User: The target is an Asp23/Gls24 family envelope stress response protein.

Target sequence: MSSKTVTLKVNSVNIPLSFFVQTYFDRVMDGIVGSLEHTGTVETLMLDGSKDAIALTLNGLPVAMNEFVRHIVRRTAEGMISSLRGVDQINTFNISVAAGK

Starting minibinder: DDDDDDDEDDDFDLDDLLEKLMKKAGGNPLREAYYLSYISDRILRRLIKEYPESKKQFRALFAAIRKKFIEHAMKELNEQ

Computed backbone of the complex, before any changes:
């Protein structure tokens, strides 16, 4: 039962996501968090990207990432976002995942 | 090579492709994980093309992502 809610903003504009796209983003974010050895329950997760920075927040707390990890995570997120119709240029973005119920 | 010819001319639309493949999966969790992995492999190929110096690191992250797709599918099977 995948009941998480995923929202996406690109360049400060909310991008509507279908249920299937939300599911995909949710699963990918789970993989990213898991690769950083965080095994706790995800209640909220936020990934914020700007021109030269990326920040990951898990359950309201920042997740430490070295420069190498930040680069890889950022480009992976951009790869997913740029695959959406109508998204051309990514200057800033926010992926937010919240557990429903 | 064949990879470039096969996929590069098809405007990859994540929303459209997910809708088609998830409908094809018909609610089967293992098929869903397979299709999510297929889509991720296409994204991975583009990232490696754009950032070839980070090829190993992208492959490692996407392997972890694929593992999570499978873990989720197994969880859904156990919940049925």
């Amino acid at each position: 039962m995948s009941s998480k809610t995923v929202t996406l903003k690109v360049n400060s504009v909310n991008i509507p996501l279908s249920f299937f796209v939300q599911t995909y983003f949710d699963r990918v974010m789970d993989g990213i968090v898991g690769s950083l050895e965080h095994t706790g329950t995800v209640e909220t997760l936020m990934l914020d990207g700007s021109k030269d920075a990326i920040a990951l927040t898990l359950n309201g707390l920042p997740v430490a990432m070295n420069e190498f990890v930040r680069h890889i995570v950022r480009r992976t997120a951009e790869g997913m976002i740029s695959s959406l119709r109508g998204v051309d240029q990514i200057n800033t973005f926010n992926i937010s995942v919240a557990a429903g119920k | 090579d064949d990879d470039d010819d096969d996929d590069e001319d098809d405007d990859f639309d994540l929303d459209d492709l997910l809708e088609k493949l998830m409908k094809k999966a018909g609610g089967n969790p293992l098929r869903e994980a397979y299709y999510l992995s297929y889509i991720s492999d296409r994204i991975l190929r583009r990232l490696i093309k754009e950032y070839p110096e980070s090829k190993k690191q992208f492959r490692a992250l996407f392997a972890a992502i694929r593992k999570k797709f499978i873990e989720h599918a197994m969880k859904e099977l156990n919940e049925q």

Model: All structures here, and all verdicts on whether an edit strengthens, weakens or preserves binding, are computed rather than measured.

User: The first trial edits the binder with p.Asp15Asn + p.Phe58Trp. Asp15, in helix 1, hydrogen-bonds to target Ser18 and touches Val21, while Phe58, in helix 3, rests against target Ile72 and Arg75. What happens?

Model: Predicted affinity decreases sharply, so the starting design remains the reference, the best design so far. No reliable binding arrangement emerges, leaving no new contacts to interpret. Tryptophan may be too bulky here, but either edit could be responsible.

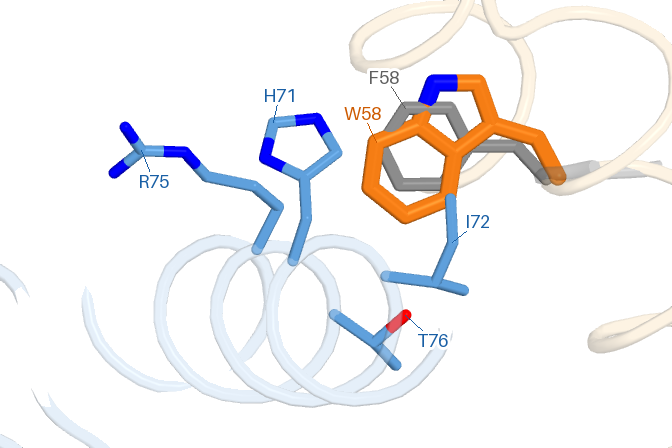
Binder edit p.Phe58Trp, with the old side chain gray, the new one orange, and target His71, Ile72, Arg75 and Thr76 blue. Throughout, dashed lines are the polar contacts of just the one model drawn; the text follows the consensus of the predictions, so the two can differ.

User: What about p.Phe12Met + p.Leu18Gln? The binder's loop residue Phe12 touches target Ser83, and Leu18, in helix 1, sits against target Phe20, Val21 and Tyr24.

Model: The pair is predicted to be damaging and is dropped. The binder cannot be placed with confidence. A polar glutamine probably suits that hydrophobic patch poorly, though its effect is not isolated.

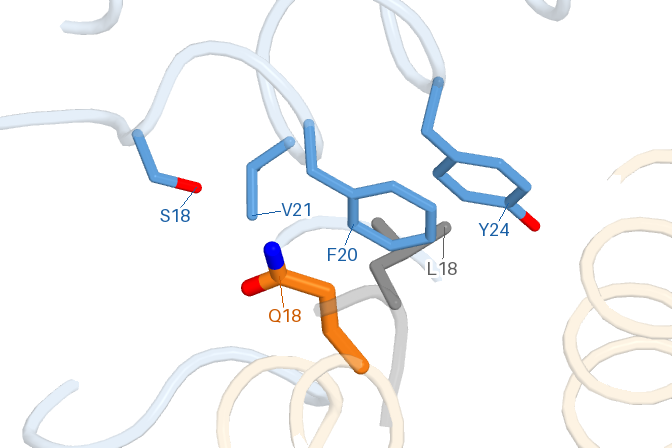
Binder edit p.Leu18Gln beside target Ser18, Phe20, Val21 and Tyr24.

User: In helix 3, Phe69 contacts target Tyr24, Arg27 and Val28, while Glu79 has no lasting partner on the target. How does p.Phe69Leu + p.Glu79Gln fare?

Model: Predicted affinity is about unchanged, and the reference stays. Leu69 keeps only target Arg27, and Gln79 remains unengaged. The ring's longer reach therefore seems dispensable.

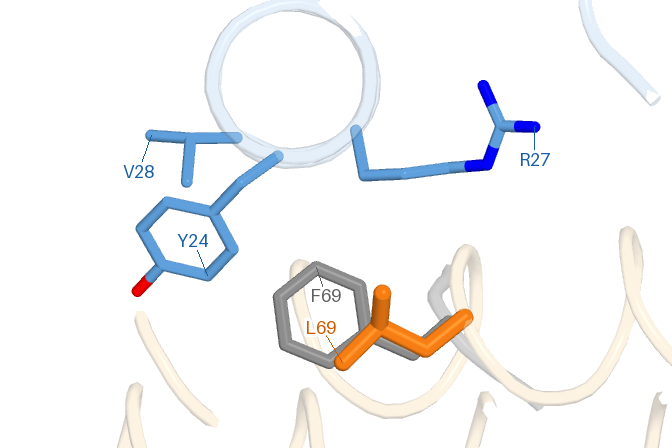
Binder edit p.Phe69Leu with target Tyr24, Arg27 and Val28.

User: Gln57, also in helix 3, lies against target Phe68 and Ile72. What does p.Gln57Gly do?

Model: Predicted affinity increases greatly, and this design becomes the reference. Gly57 only grazes those residues, while binder Ser54 gains a hydrogen bond to target His71. Removing a polar side chain from beside a hydrophobic surface may let the neighboring parts of the binder settle more comfortably.

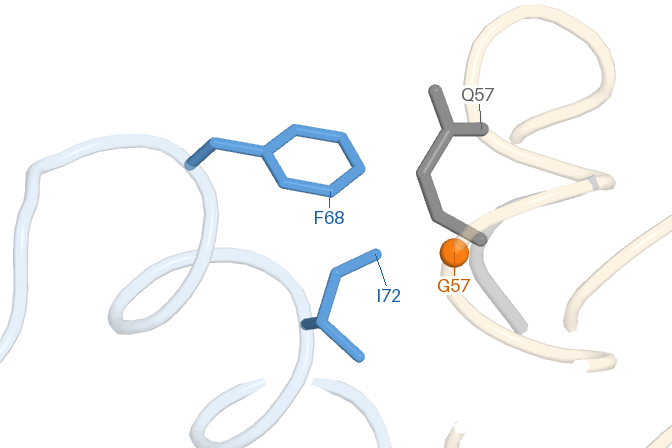
Binder edit p.Gln57Gly next to target Phe68 and Ile72.

User: With Gly57 in place, the next trial is p.Phe12Leu + p.Leu18Phe. Phe12 meets target Ser83, and Leu18 meets target Phe20, Val21 and Tyr24. What is the result?

Model: There is a large decrease in predicted affinity, so neither edit is kept. Both new residues retain the old partners, but binder Ile39 loses target Tyr24, Ala64 loses target Ser35, and Arg46 loses its hydrogen bond to target Gly79. A ring at position 18 might push the helices out of place, although the loop edit could contribute.

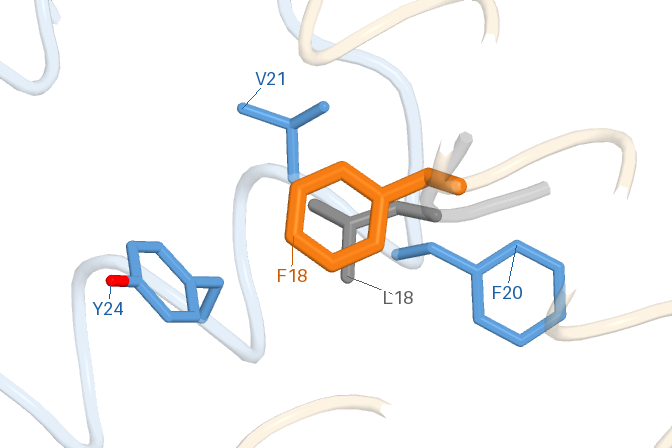
Binder edit p.Leu18Phe among target Phe20, Val21 and Tyr24.

User: Arg46, in helix 2, hydrogen-bonds to target Ser83 and the backbone of target Gly79. What follows from p.Arg46Met?

Model: It is predicted to be tolerated, without displacing the reference. Met46 leans on target Gly79 and makes neither hydrogen bond. Elsewhere, binder Lys23 reaches target Phe20, and Phe69 leaves target Tyr24. The arginine's bonds apparently add little net benefit, perhaps because water satisfies those groups about as well.

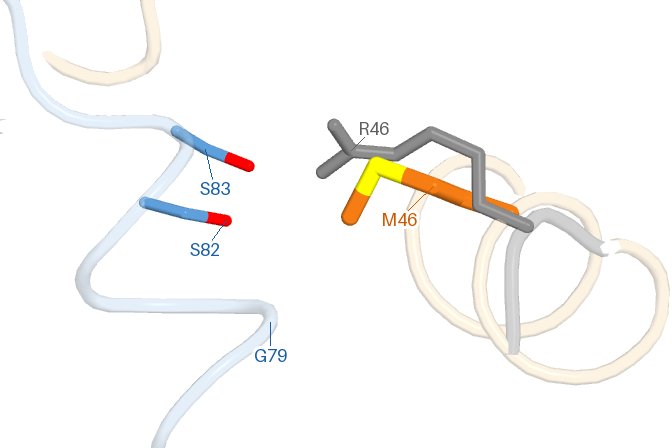
Binder edit p.Arg46Met near target Gly79, Ser82 and Ser83.

User: And p.Phe58Met alone, replacing the ring that rests on target Ile72 and Arg75?

Model: This is predicted to be severely damaging, and Phe58 stays. Met58 touches the same residues, yet binder Leu47, Tyr51 and Ala64 lose their contacts with target Thr76, His71 and Ser35, respectively. The flat, rigid ring probably supports the surrounding packing in a way that a flexible hydrophobic chain cannot.

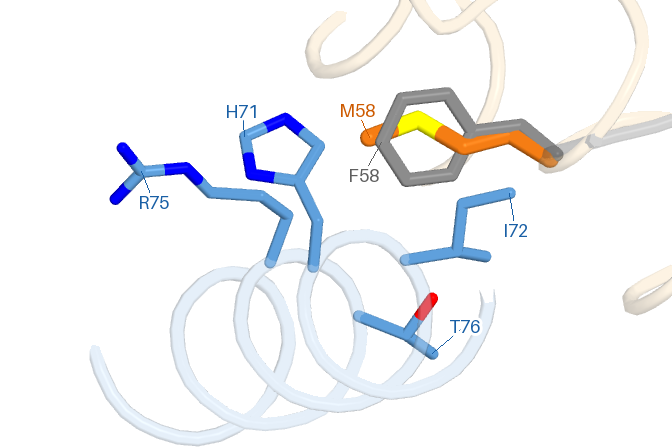
Binder edit p.Phe58Met with target His71, Ile72, Arg75 and Thr76.

User: How about p.Phe58Gln + p.Lys68Gln? Along with that same ring, it replaces a helix 3 lysine lying against target Asp30 and Gly31.

Model: Predicted affinity decreases steeply, and the reference holds. Gln68 keeps the lysine's contacts. Gln58 hydrogen-bonds to target Thr76 and the Ile72 backbone but gives up Arg75, and binder Tyr51 loses its contact with target His71 and its hydrogen bond to Arg75. New hydrogen bonds seem a poor substitute for the ring, though a cost at position 68 cannot be excluded.

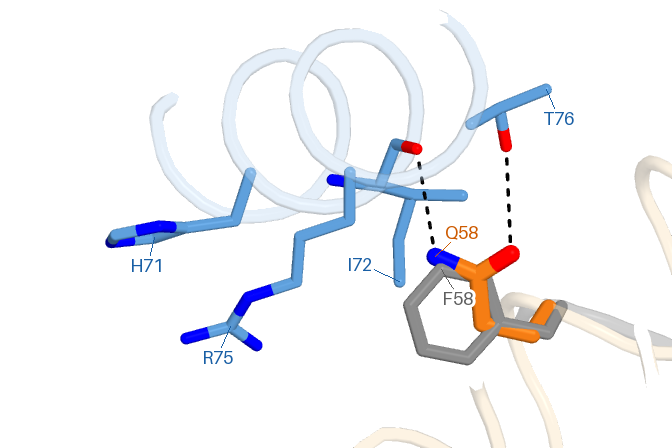
Binder edit p.Phe58Gln beside target His71, Ile72, Arg75 and Thr76.

User: Leu47, in helix 2, nestles against target Arg75 and Thr76. What does p.Leu47Phe bring?

Model: It brings a large decrease in predicted affinity and is discarded. Phe47 keeps both partners and adds target Gly79, so the contacts alone do not explain the loss. The ring may be too large for the space against this target helix.

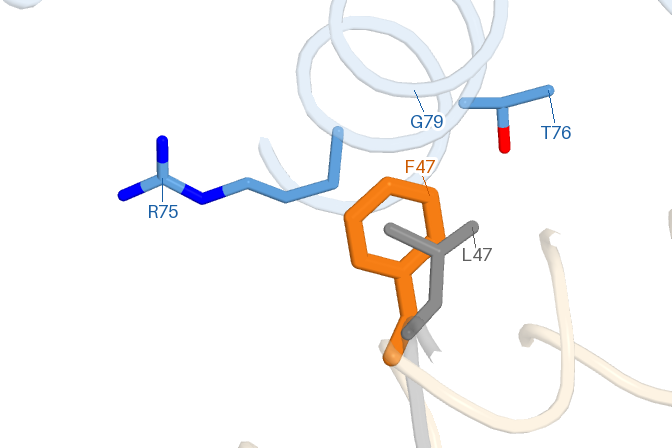
Binder edit p.Leu47Phe facing target Arg75, Thr76 and Gly79.

User: Next is p.Leu36Met + p.Tyr51Glu. Leu36, in helix 2, touches target Tyr24. Tyr51, in the following loop, lies against target His71 and Arg75 and hydrogen-bonds to the latter. How does it compare?

Model: The pair is predicted to be advantageous and joins Gly57 in a new reference. Met36 spans target Tyr24 and Arg27. Glu51 hydrogen-bonds to target His71, as binder Ser54 stops doing so, and both Glu51 and binder Glu50 form salt bridges with target Arg75. Placing negative charge around that arginine plausibly helps, but the methionine may share the credit.

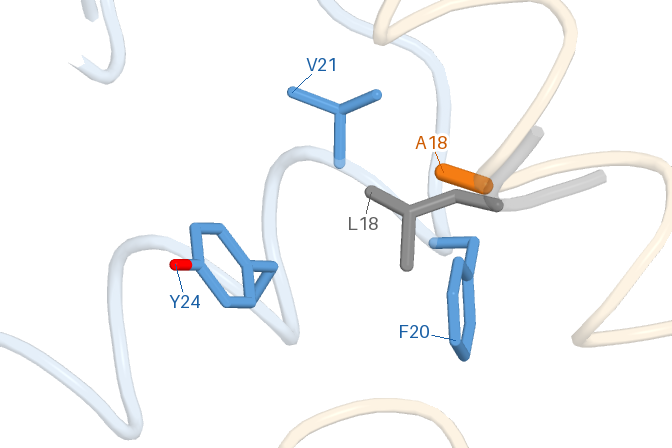
Binder edit p.Leu18Ala, from a separate trial, with target Phe20, Val21 and Tyr24.

User: That separate trial, p.Leu18Ala + p.Leu61Ala, comes just before p.Leu36Met + p.Tyr51Glu, when the reference carries only p.Gln57Gly. Leu18 covers target Phe20, Val21 and Tyr24, and Leu61, in helix 3, covers target Ile32, Ile72 and Thr76. How does it fare?

Model: Predicted affinity decreases greatly against that reference, and both leucines are retained. No dependable complex is modelled. Alanines would probably leave gaps at both hydrophobic patches, but their separate costs are unknown. The design carried forward thus has Met36, Glu51 and Gly57.

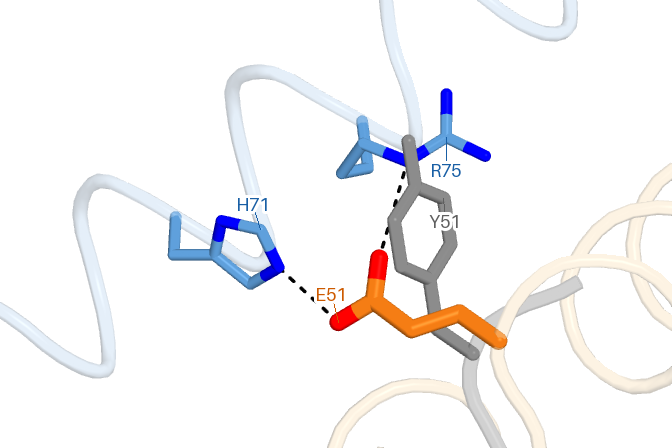
Binder edit p.Tyr51Glu with target His71 and Arg75.

User: On that reference, what about p.Asn28Asp + p.Ile43Thr? Asn28 is a loop residue without steady target contact, and Ile43, in helix 2, touches target Tyr24, Gly79 and Met80.

Model: Predicted affinity holds roughly level, and the edits are not adopted. Asp28 stays unengaged, and Thr43 keeps only target Gly79. Binder Arg46 gains a hydrogen bond to target Ser82, which may offset some lost packing.

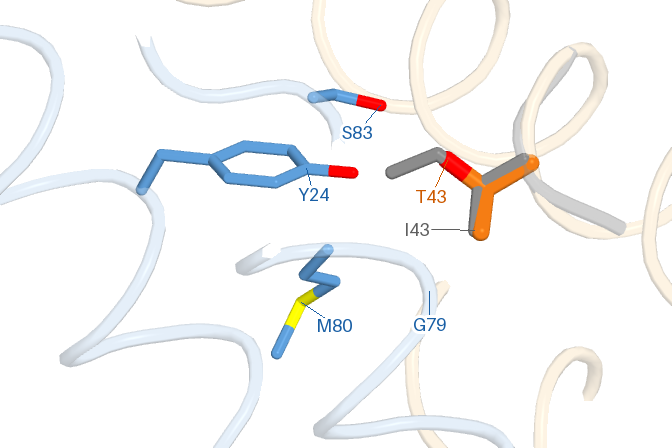
Binder edit p.Ile43Thr near target Tyr24, Gly79, Met80 and Ser83.

User: Lys23, in helix 1, touches target Phe20, and Ile39, in helix 2, touches target Tyr24. What happens with p.Lys23Glu + p.Ile39Val?

Model: The combination is predicted to be tolerated, leaving the reference as it is. Glu23 has no persistent target contact, while Val39 still reaches target Tyr24. The lysine's contact seems peripheral, and the shorter branched side chain appears sufficient.

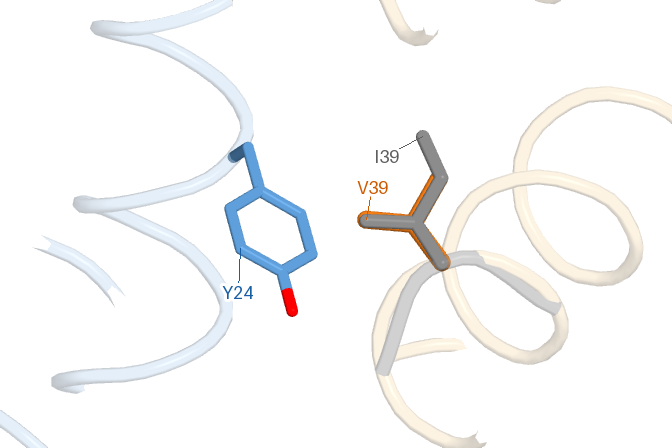
Binder edit p.Ile39Val beside target Tyr24.

User: The binder's loop residue Ser54 now only brushes target His71 and Ile72. What does p.Ser54Tyr change?

Model: Predicted affinity barely moves, so Ser54 stays. Tyr54 lies against target Phe68, His71 and Ile72, but binder Met36 loses target Arg27 and Leu47 loses target Thr76. The gains and losses may cancel.

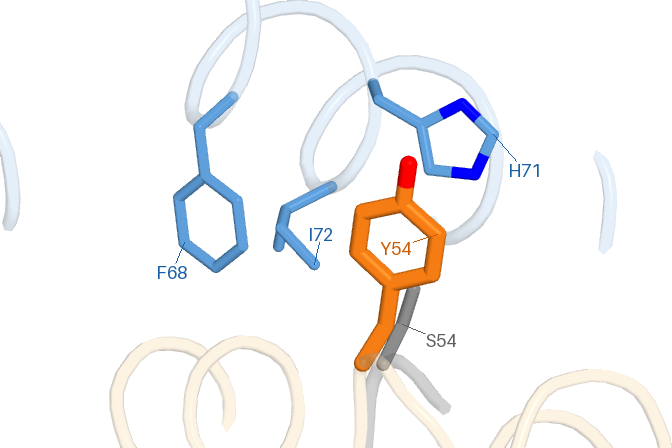
Binder edit p.Ser54Tyr with target Phe68, His71 and Ile72.

User: And p.Ala60Lys, at a helix 3 position with no stable target contact?

Model: It is predicted to be tolerated but is not carried forward. Lys60 finds no steady partner either, probably because this side of the helix faces solvent.

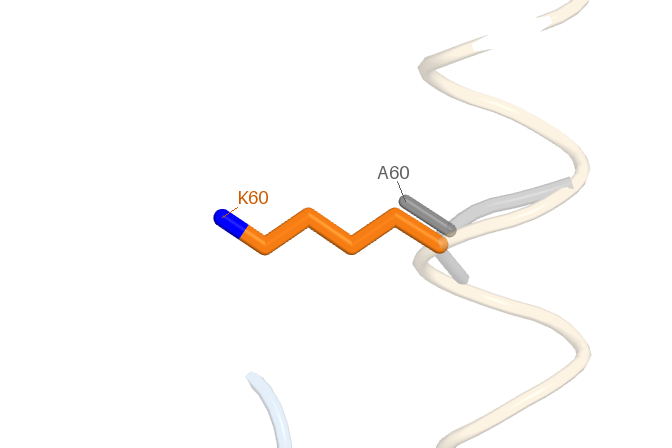
Binder edit p.Ala60Lys, with no target residue near enough to be drawn.

User: What about p.Asp15Trp + p.Gly57Ile? In the reference, Asp15 hydrogen-bonds to the backbone of target Arg85, and Gly57 skims target Phe68 and Ile72.

Model: Together they are predicted to be highly damaging, and the reference stands. Trp15 contacts target Leu8, Leu17, Val21, Phe25, Met80 and Leu84 and hydrogen-bonds to the Met80 backbone, while Ile57 presses on target Phe68 and Ile72. However, binder Phe12 and Leu14 lose their packing against target Ser83 and Leu84, respectively, and Asp13 loses its salt bridge with target Arg85. Tryptophan may dislodge that stretch, isoleucine may undo the benefit of glycine, or both.

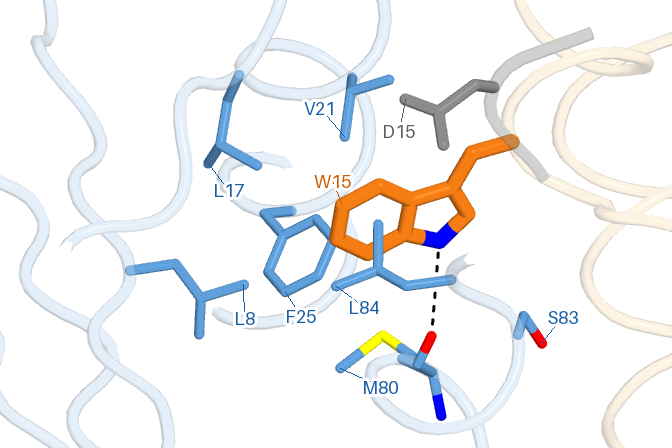
Binder edit p.Asp15Trp amid target Leu8, Leu17, Val21, Phe25, Met80, Ser83 and Leu84.

User: Which design is best overall?

Model: It is the one carrying p.Leu36Met + p.Tyr51Glu + p.Gln57Gly. Its predicted affinity increases greatly over the start, and its interface is modelled with confidence.

Final sequence: DDDDDDDEDDDFDLDDLLEKLMKKAGGNPLREAYYMSYISDRILRRLIKEEPESKKGFRALFAAIRKKFIEHAMKELNEQ

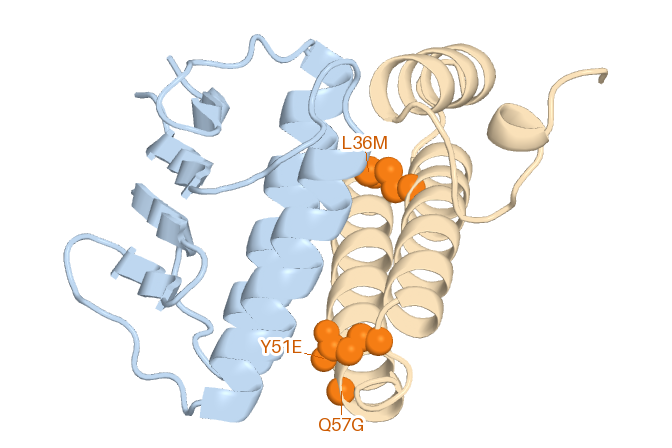
The whole final complex, with the target pale blue, the binder pale orange and the side chains that differ from the start as orange spheres.

User: What does this target want from a binder?

Model: The predictions favor closely fitted hydrophobic side chains: binder Phe58 against target Ile72 and Arg75, and Leu47 against target Arg75 and Thr76. They also favor glycine at binder position 57, beside target Phe68 and Ile72. On the evidence of paired edits only, they favor Leu18 on target Phe20, Val21 and Tyr24, Leu61 on target Ile32, Ile72 and Thr76, and an acidic residue at 51 near target Arg75 together with Met36 near target Tyr24 and Arg27.

Binder positions 23, 28, 39, 43, 46, 54, 60, 69 and 79 accept the substitutions tried with little predicted change. The predictions argue against replacing Phe58 or putting a ring at 47 and, less certainly, against altering Leu18, trimming Leu61 or adding bulk at 15 and 57. They favor preserving the fit of the whole interface over adding contacts at any one spot.